The target is uridine kinase from Limosilactobacillus reuteri subsp. reuteri: MSIQQNKRPVVIGVTGGSGSGKTTVSNKIYDQLHGQAIQIINQDTYYNDQSDMTMDERKAVNYDHPLAFDTDFLIKQLTDLRSNKAIEMPVYDYTQYTRSDKTVHVEPTDVIILEGILILDDERLRDLMDIKVYVDTDDDIRIIRRIQRDMVERGRSLDSIITQYLATVKPMYHQFVEPTKRYADIIVPEGGENQVAIDLLSTKIRDILVKRGHTELR

The starting design is a minibinder of 63 residues: QDPFDNYPPPDDDDDSPAAKLFHKIFGKKGRFTIKEFLEAYKNNPDLRKLMKSKGFNFEDKLQ

Computed backbone of the complex, before any changes:
């Protein structure tokens, strides 16, 4: 049981297409706010529980579509964190394509970074965010980043990467992800390469933290 | 392994001509930056042919 001090967490949404560099942006914000208690929450752990589906059915799901996510559950848990209540955050098993039986205990922190491709799609989720960041990277650059990462770090073939990109990643980006750019408070071209944008974001986050009575950063 | 882009288990072997070309250009570890990829695309007709055969044209990105 925690004692409420009326210090609401600062919630930062970081979105962008697959391969945009959104994770780099999230990590740089985390690093620049050294000394604050920060939690990064990934939308990808909130994919739907699919334990009632066959493996073939699970593999056929379009994981780049808004309906693939358990958005109601994410909203519930983010609301709890914003109210300074701890959560049991889901863990997703990517080898079984469904939610794991395990959870991760997450205490409320001064800053919450919510990262995901579709976090700006649902208005209820947007309403929980203090700052909405869209990482804007050209399709052609995004596929180059996916090739490098997925071949080197994930052992995928070029054909597999390109097939997935052309079949779902790119079409779903243009249909569902890119239109959410209109809801962003800040648009960051080139992701992690834009240190000026990262500095501005960090400054604004510190300003909100001070106004909400959180411990001042050194 | 970061699975944020939700994707399938690694392929076991990639002995394809495409994989061999990438290893020839970028080495067996396959690490490259955006700039290095575009430079290779500019200077290597086989890479241009490969990427164009997959539906990609990076001519607009060359400087």
């Amino acid at each position: 049981m925690s004692i409420q001090q009326n210090k609401r967490p600062v919630v930062i949404g970081v979105t962008g297409g697959s391969g945009s560099g959104k994770t780099t942006v999230s990590n740089k914000i985390y690093d620049q706010l050294h000394g604050q208690a920060i939690q990064i929450i990934n939308q990808d752990t909130y994919y739907n529980d699919q334990s009632d589906m066959t493996m073939d059915e699970r593999k056929a799901v379009n994981y780049d579509h808004p309906l693939a996510f358990d958005t109601d559950f994410l909203i519930k848990q983010l609301t709890d964190l914003r109210s300074n209540k701890a959560i049991e955050m889901p863990v997703y098993d990517y080898t079984q394509y469904t939610r794991s039986d395990k959870t991760v205990h997450v205490e409320p922190t001064d800053v919450i970074i919510l990262e995901g491709i579709l976090i700006l799609d649902d208005e209820r989720l947007r309403d929980l965010m203090d700052i909405k960041v869209y990482v804007d990277t050209d399709d052609d650059i995004r596929i180059i980043r996916r090739i490098q990462r997925d071949m080197v770090e994930r052992g995928r073939s070029l054909d597999s990467i390109i097939t997935q990109y052309l079949a779902t990643v790119k079409p779903m980006y243009h249909q569902f992800v890119e239109p959410t750019k209109r809801y962003a408070d800040i648009i960051v071209p080139e992701g992690g390469e834009n240190q000026v944008a990262i500095d501005l974001l960090s400054t604004k986050i510190r300003d909100i933290l001070v106004k909400r009575g959180h411990t001042e950063l050194r | 392994q970061d699975p944020f882009d939700n994707y399938p288990p690694p392929d076991d072997d990639d002995d394809s001509p495409a994989a061999k070309l990438f290893h020839k250009i970028f080495g067996k570890k396959g690490r490259f930056t955006i700039k290095e990829f575009l430079e290779a695309y500019k200077n290597n007709p086989d890479l241009r042919k490969l990427m164009k055969s997959k539906g990609f044209n990076f001519e607009d990105k060359l400087q």

The site has two parts. The binder's helices and adjoining loops cover a largely helical, hydrophobic patch of the target that includes Ile141, Ile143, Ile144, Ile147, Leu158 and Ile162, bordered by Asp138, Asp140 and Asp159. The binder's N-terminal loop, rich in aspartate and proline, reaches a region bearing target Tyr47, Tyr63, Tyr94, Tyr97 and several arginines. All structures and outcomes are computed rather than measured, with each replacement judged from a predicted interface. Each round alters the best design so far, called the reference.

Round 1 makes the binder replacement Lys61Asn, and predicted binding is about the same. The lysine, in the C-terminal loop, forms salt bridges with target Asp138 and Asp140 and rests against Ile141, whereas the shorter asparagine only grazes these residues. The charge pairing therefore appears dispensable. The starting design remains the reference.

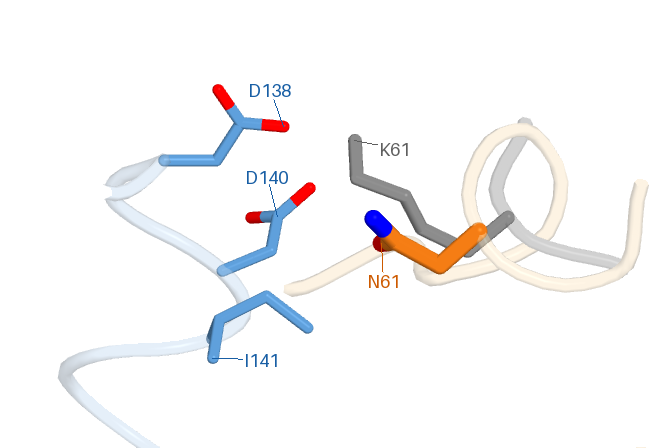
Lys61Asn is shown with the old side chain in gray, the new one in orange, and target Asp138, Asp140 and Ile141 in blue. Here and below, any dashes link polar atoms that lie close in one sampled model; the description keeps to bonds found in a majority of the models.

In round 2, Leu38Phe in the binder's second helix leaves the prediction essentially unchanged. Leucine touches target Ile144, and the larger ring also reaches Ile141. Either hydrophobic side chain seems to suit this surface, and the leucine stays.

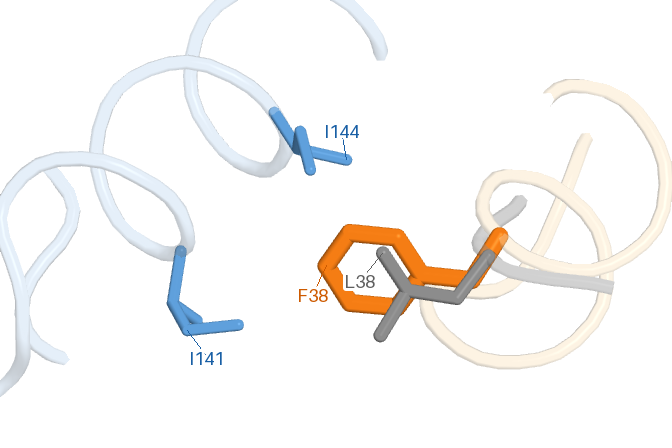
Leu38Phe is shown beside target Ile141 and Ile144.

Round 3 introduces Asn6Phe into the N-terminal loop, and the design is predicted to bind better. Asparagine hydrogen-bonds to target Tyr47 and lies against Tyr63. Phenylalanine gives up that bond but nestles among Tyr47, Tyr63, Tyr94 and Tyr97, while its backbone hydrogen-bonds to target Gln164. Burying a ring among tyrosines may account for the gain. This design becomes the reference.

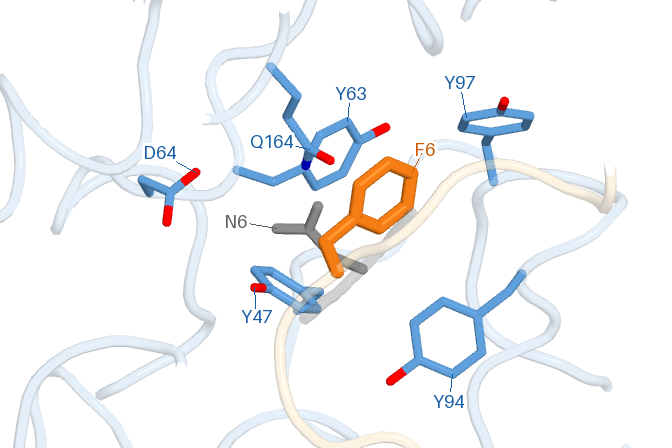
Asn6Phe is shown with target Tyr47, Tyr63, Tyr94, Tyr97 and Gln164.

With Lys61Arg in round 4, predicted binding is slightly better. Arginine keeps the lysine's salt bridges to target Asp138 and Asp140 and its contact with Ile141. Its broad guanidinium group may meet the carboxylates more comfortably, although the unchanged partners offer no clear explanation. Arg61 is carried forward alongside Phe6.

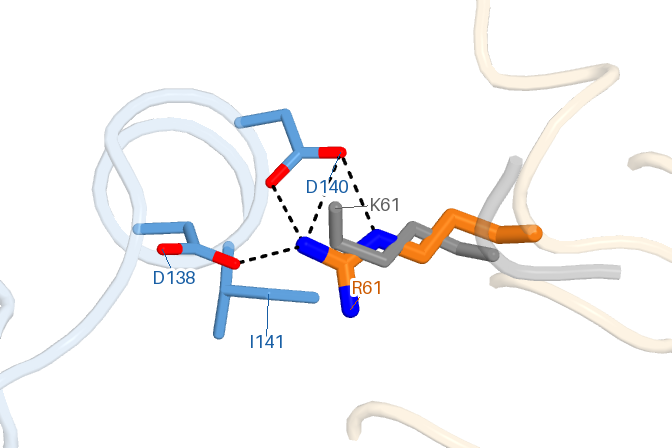
Lys61Arg is shown with target Asp138, Asp140 and Ile141.

Round 5 applies the reversion Phe6Asn, which is predicted to bind about as well as the reference. The ring, which in this reference touches target Tyr47 and Tyr94, gives way to an asparagine that contacts and hydrogen-bonds to Arg154. This differs from the asparagine's original placement, suggesting that the loop has several workable arrangements and that the advantage seen in round 3 is not robust. Phe6 is retained.

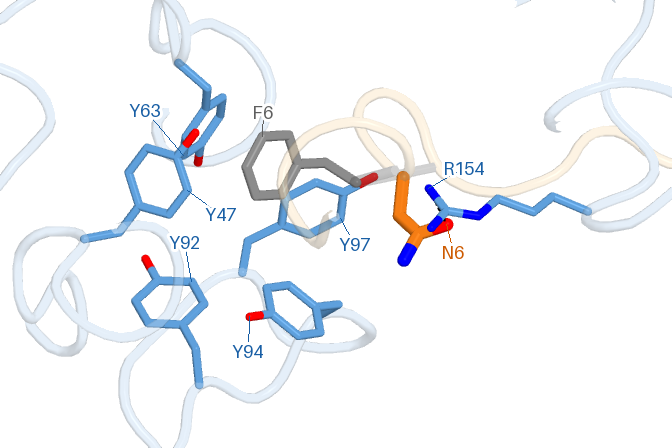
Phe6Asn is shown with target Tyr47, Tyr63, Tyr92, Tyr94, Tyr97 and Arg154.

Phe56Leu, in the loop after the third helix, gives better predicted binding in round 6. Phenylalanine lies against target Ile143, Ile162 and Leu166, and leucine keeps only the isoleucines. Meanwhile, binder Leu38 comes into contact with target Ile144, and binder Arg61 settles against target Asp140. The smaller hydrophobic side chain may let its neighbours sit more snugly. Leu56 joins the reference.

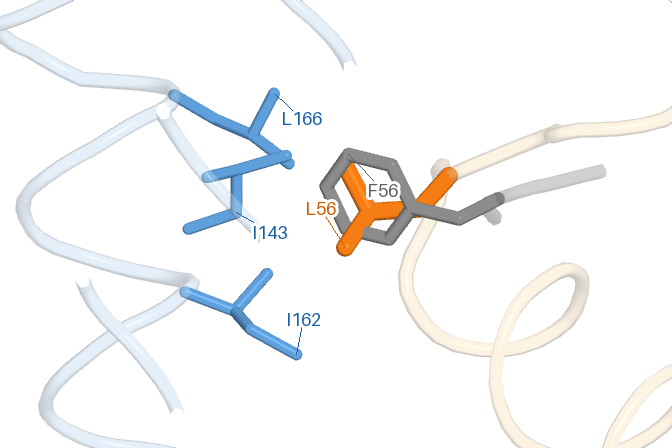
Phe56Leu is shown against target Ile143, Ile162 and Leu166.

Round 7 tests Arg61Ser, with no appreciable change in predicted binding. The salt bridges to target Asp138 and Asp140 and the contact with Ile141 disappear, but the serine hydrogen-bonds to Asp140. As in round 1, a neutral polar residue seems adequate at this acidic edge. The reference keeps arginine.

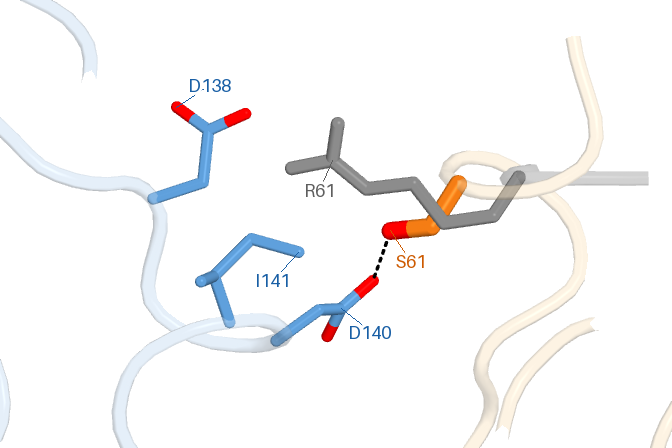
Arg61Ser is shown near target Asp138, Asp140 and Ile141.

In round 8, Phe22Met in the binder's first helix is predicted to bind on a par with the reference. Methionine preserves the contacts with target Met151 and Leu158 but loses Ile147. A flexible nonpolar chain apparently covers enough of the patch, though it is not adopted.

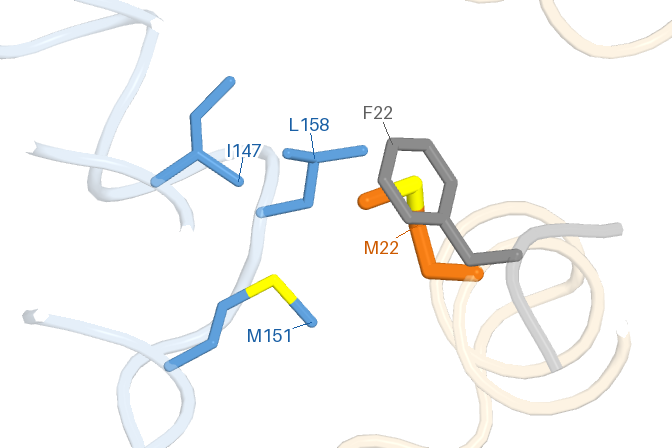
Phe22Met is shown with target Ile147, Met151 and Leu158.

Phe4Tyr, in round 9, also makes little difference to the prediction. In the reference this N-terminal phenylalanine leans on target Tyr47. Tyrosine instead lies against Thr23 and Arg149, hydrogen-bonds to Arg149, and uses its backbone to bond with target Lys22 and Asp44. New hydrogen bonds need not bring a net gain, perhaps because they replace bonds to water. Phe4 stays.

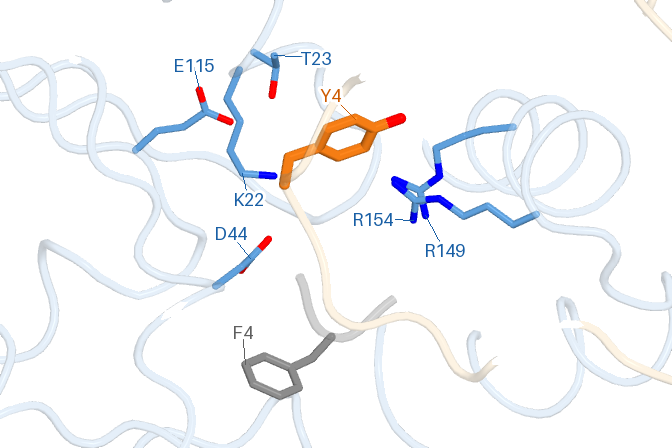
Phe4Tyr is shown with the old binder laid onto the new pose, among target Lys22, Thr23, Asp44, Glu115, Arg149 and Arg154.

Round 10 makes Arg61Val, and the design is predicted to bind worse. Valine touches target Asp140 but loses the salt bridges and the contact with Ile141. Loss of charge alone is an unlikely cause, since asparagine and serine are tolerated here. More plausibly, a branched nonpolar group sits poorly beside a carboxylate to which it cannot hydrogen-bond. The replacement is discarded.

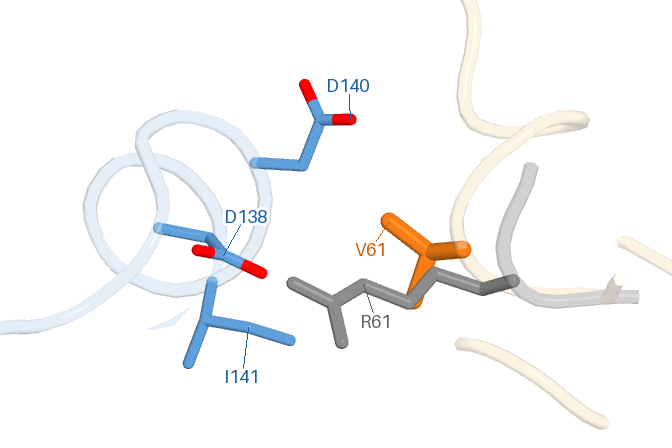
Arg61Val is shown beside target Asp138, Asp140 and Ile141.

Worse predicted binding follows Phe32Ser in round 11. From the loop before the binder's second helix, phenylalanine covers target Ile147 and Gln148. Serine hydrogen-bonds to Gln148 through its side chain and backbone, but these bonds apparently fail to compensate for the lost packing. The reference is unchanged.

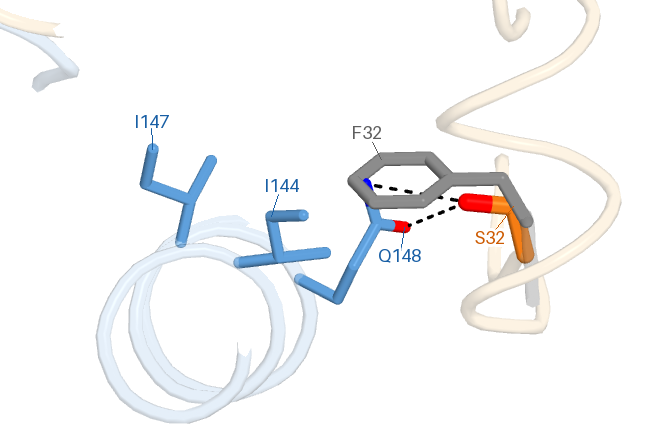
Phe32Ser is shown with target Ile144, Ile147 and Gln148.

Round 12 introduces Gly55Arg, which is predicted to bind far worse. The glycine, just after the binder's third helix, has no consistent contact with the target, and arginine only brushes target Leu166. The binder shifts on the site, and its Arg31 loses contact with target Val152. The local contacts do not explain so large a loss. Glycine may permit a backbone turn that arginine strains, or there may be too little room for a long side chain. Gly55 is kept.

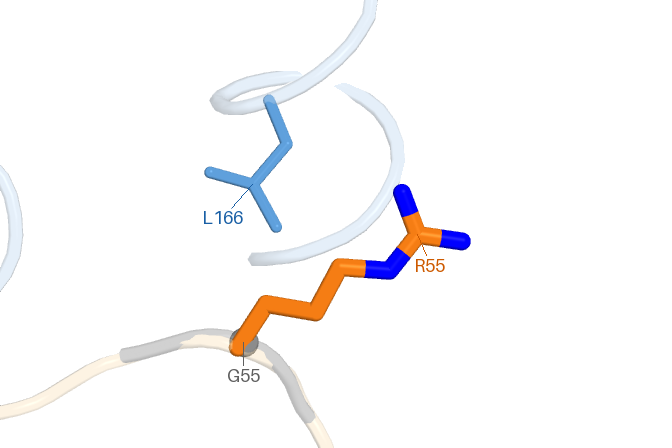
Gly55Arg is shown near target Leu166.

In round 13, the Phe32Met design is predicted to bind worse. Like the ring, methionine touches target Ile147 and Gln148, and it adds a backbone hydrogen bond to Gln148. Because the partners are preserved, the loss suggests that hydrophobicity is insufficient here and that a flat, rigid shape matters. The phenylalanine remains.

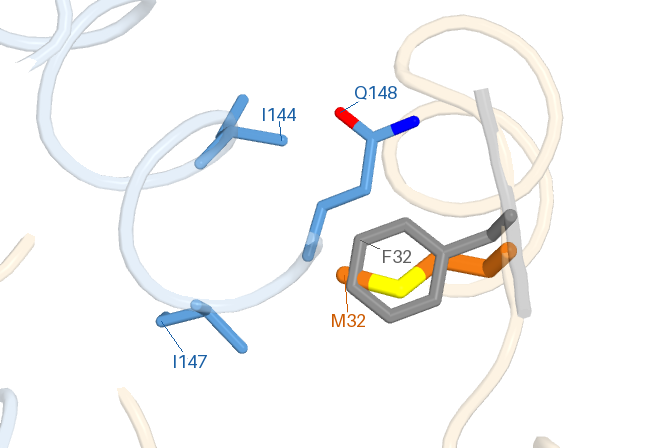
Phe32Met is shown against target Ile144, Ile147 and Gln148.

Round 14 tests Phe32His, and predicted binding is about level with the reference. Histidine retains the packing against target Ile147 and Gln148, hydrogen-bonds to the backbone of Ile144, and bonds through its own backbone to Gln148. Taken with serine and methionine, this points to a preference for an aromatic ring, although a shift in the binder's placement complicates the comparison. Histidine is not carried forward.

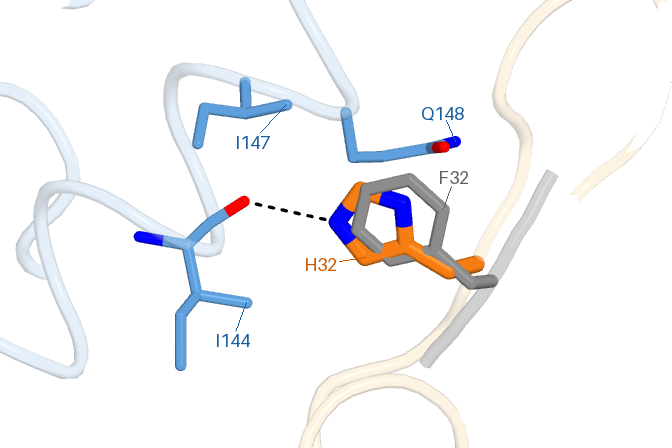
Phe32His is shown beside target Ile144, Ile147 and Gln148.

The best design overall is that of round 6, carrying Asn6Phe + Phe56Leu + Lys61Arg: QDPFDFYPPPDDDDDSPAAKLFHKIFGKKGRFTIKEFLEAYKNNPDLRKLMKSKGLNFEDRLQ

It is predicted to bind far better than the starting design, with moderate confidence in the modelled interface.

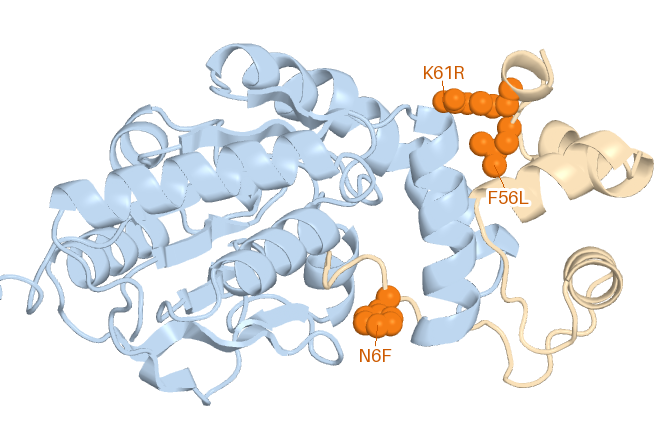
The whole final complex is shown with the target in pale blue, the binder in pale orange, and the side chains that differ from the start as orange spheres.

The predictions favor a binder that covers the target's isoleucine-rich helical patch with nonpolar side chains, here Phe22, Phe32, Ile34, Phe37, Leu38, Leu50, Leu56 and Phe58. Among the binder positions tested, 32 does best with an aromatic ring and 56 with leucine rather than phenylalanine, while 22 also accepts methionine and 38 phenylalanine. At the acidic border, binder Lys54, which is untested, pairs with target Asp159, and position 61 suits a polar residue, with arginine slightly ahead of lysine. In the N-terminal loop, phenylalanine at position 6 can help near the target's tyrosines, but this loop's contacts vary even after distant replacements and deserve less trust. The predictions disfavor valine at binder position 61, serine or methionine at 32 and, most strongly, arginine in place of Gly55.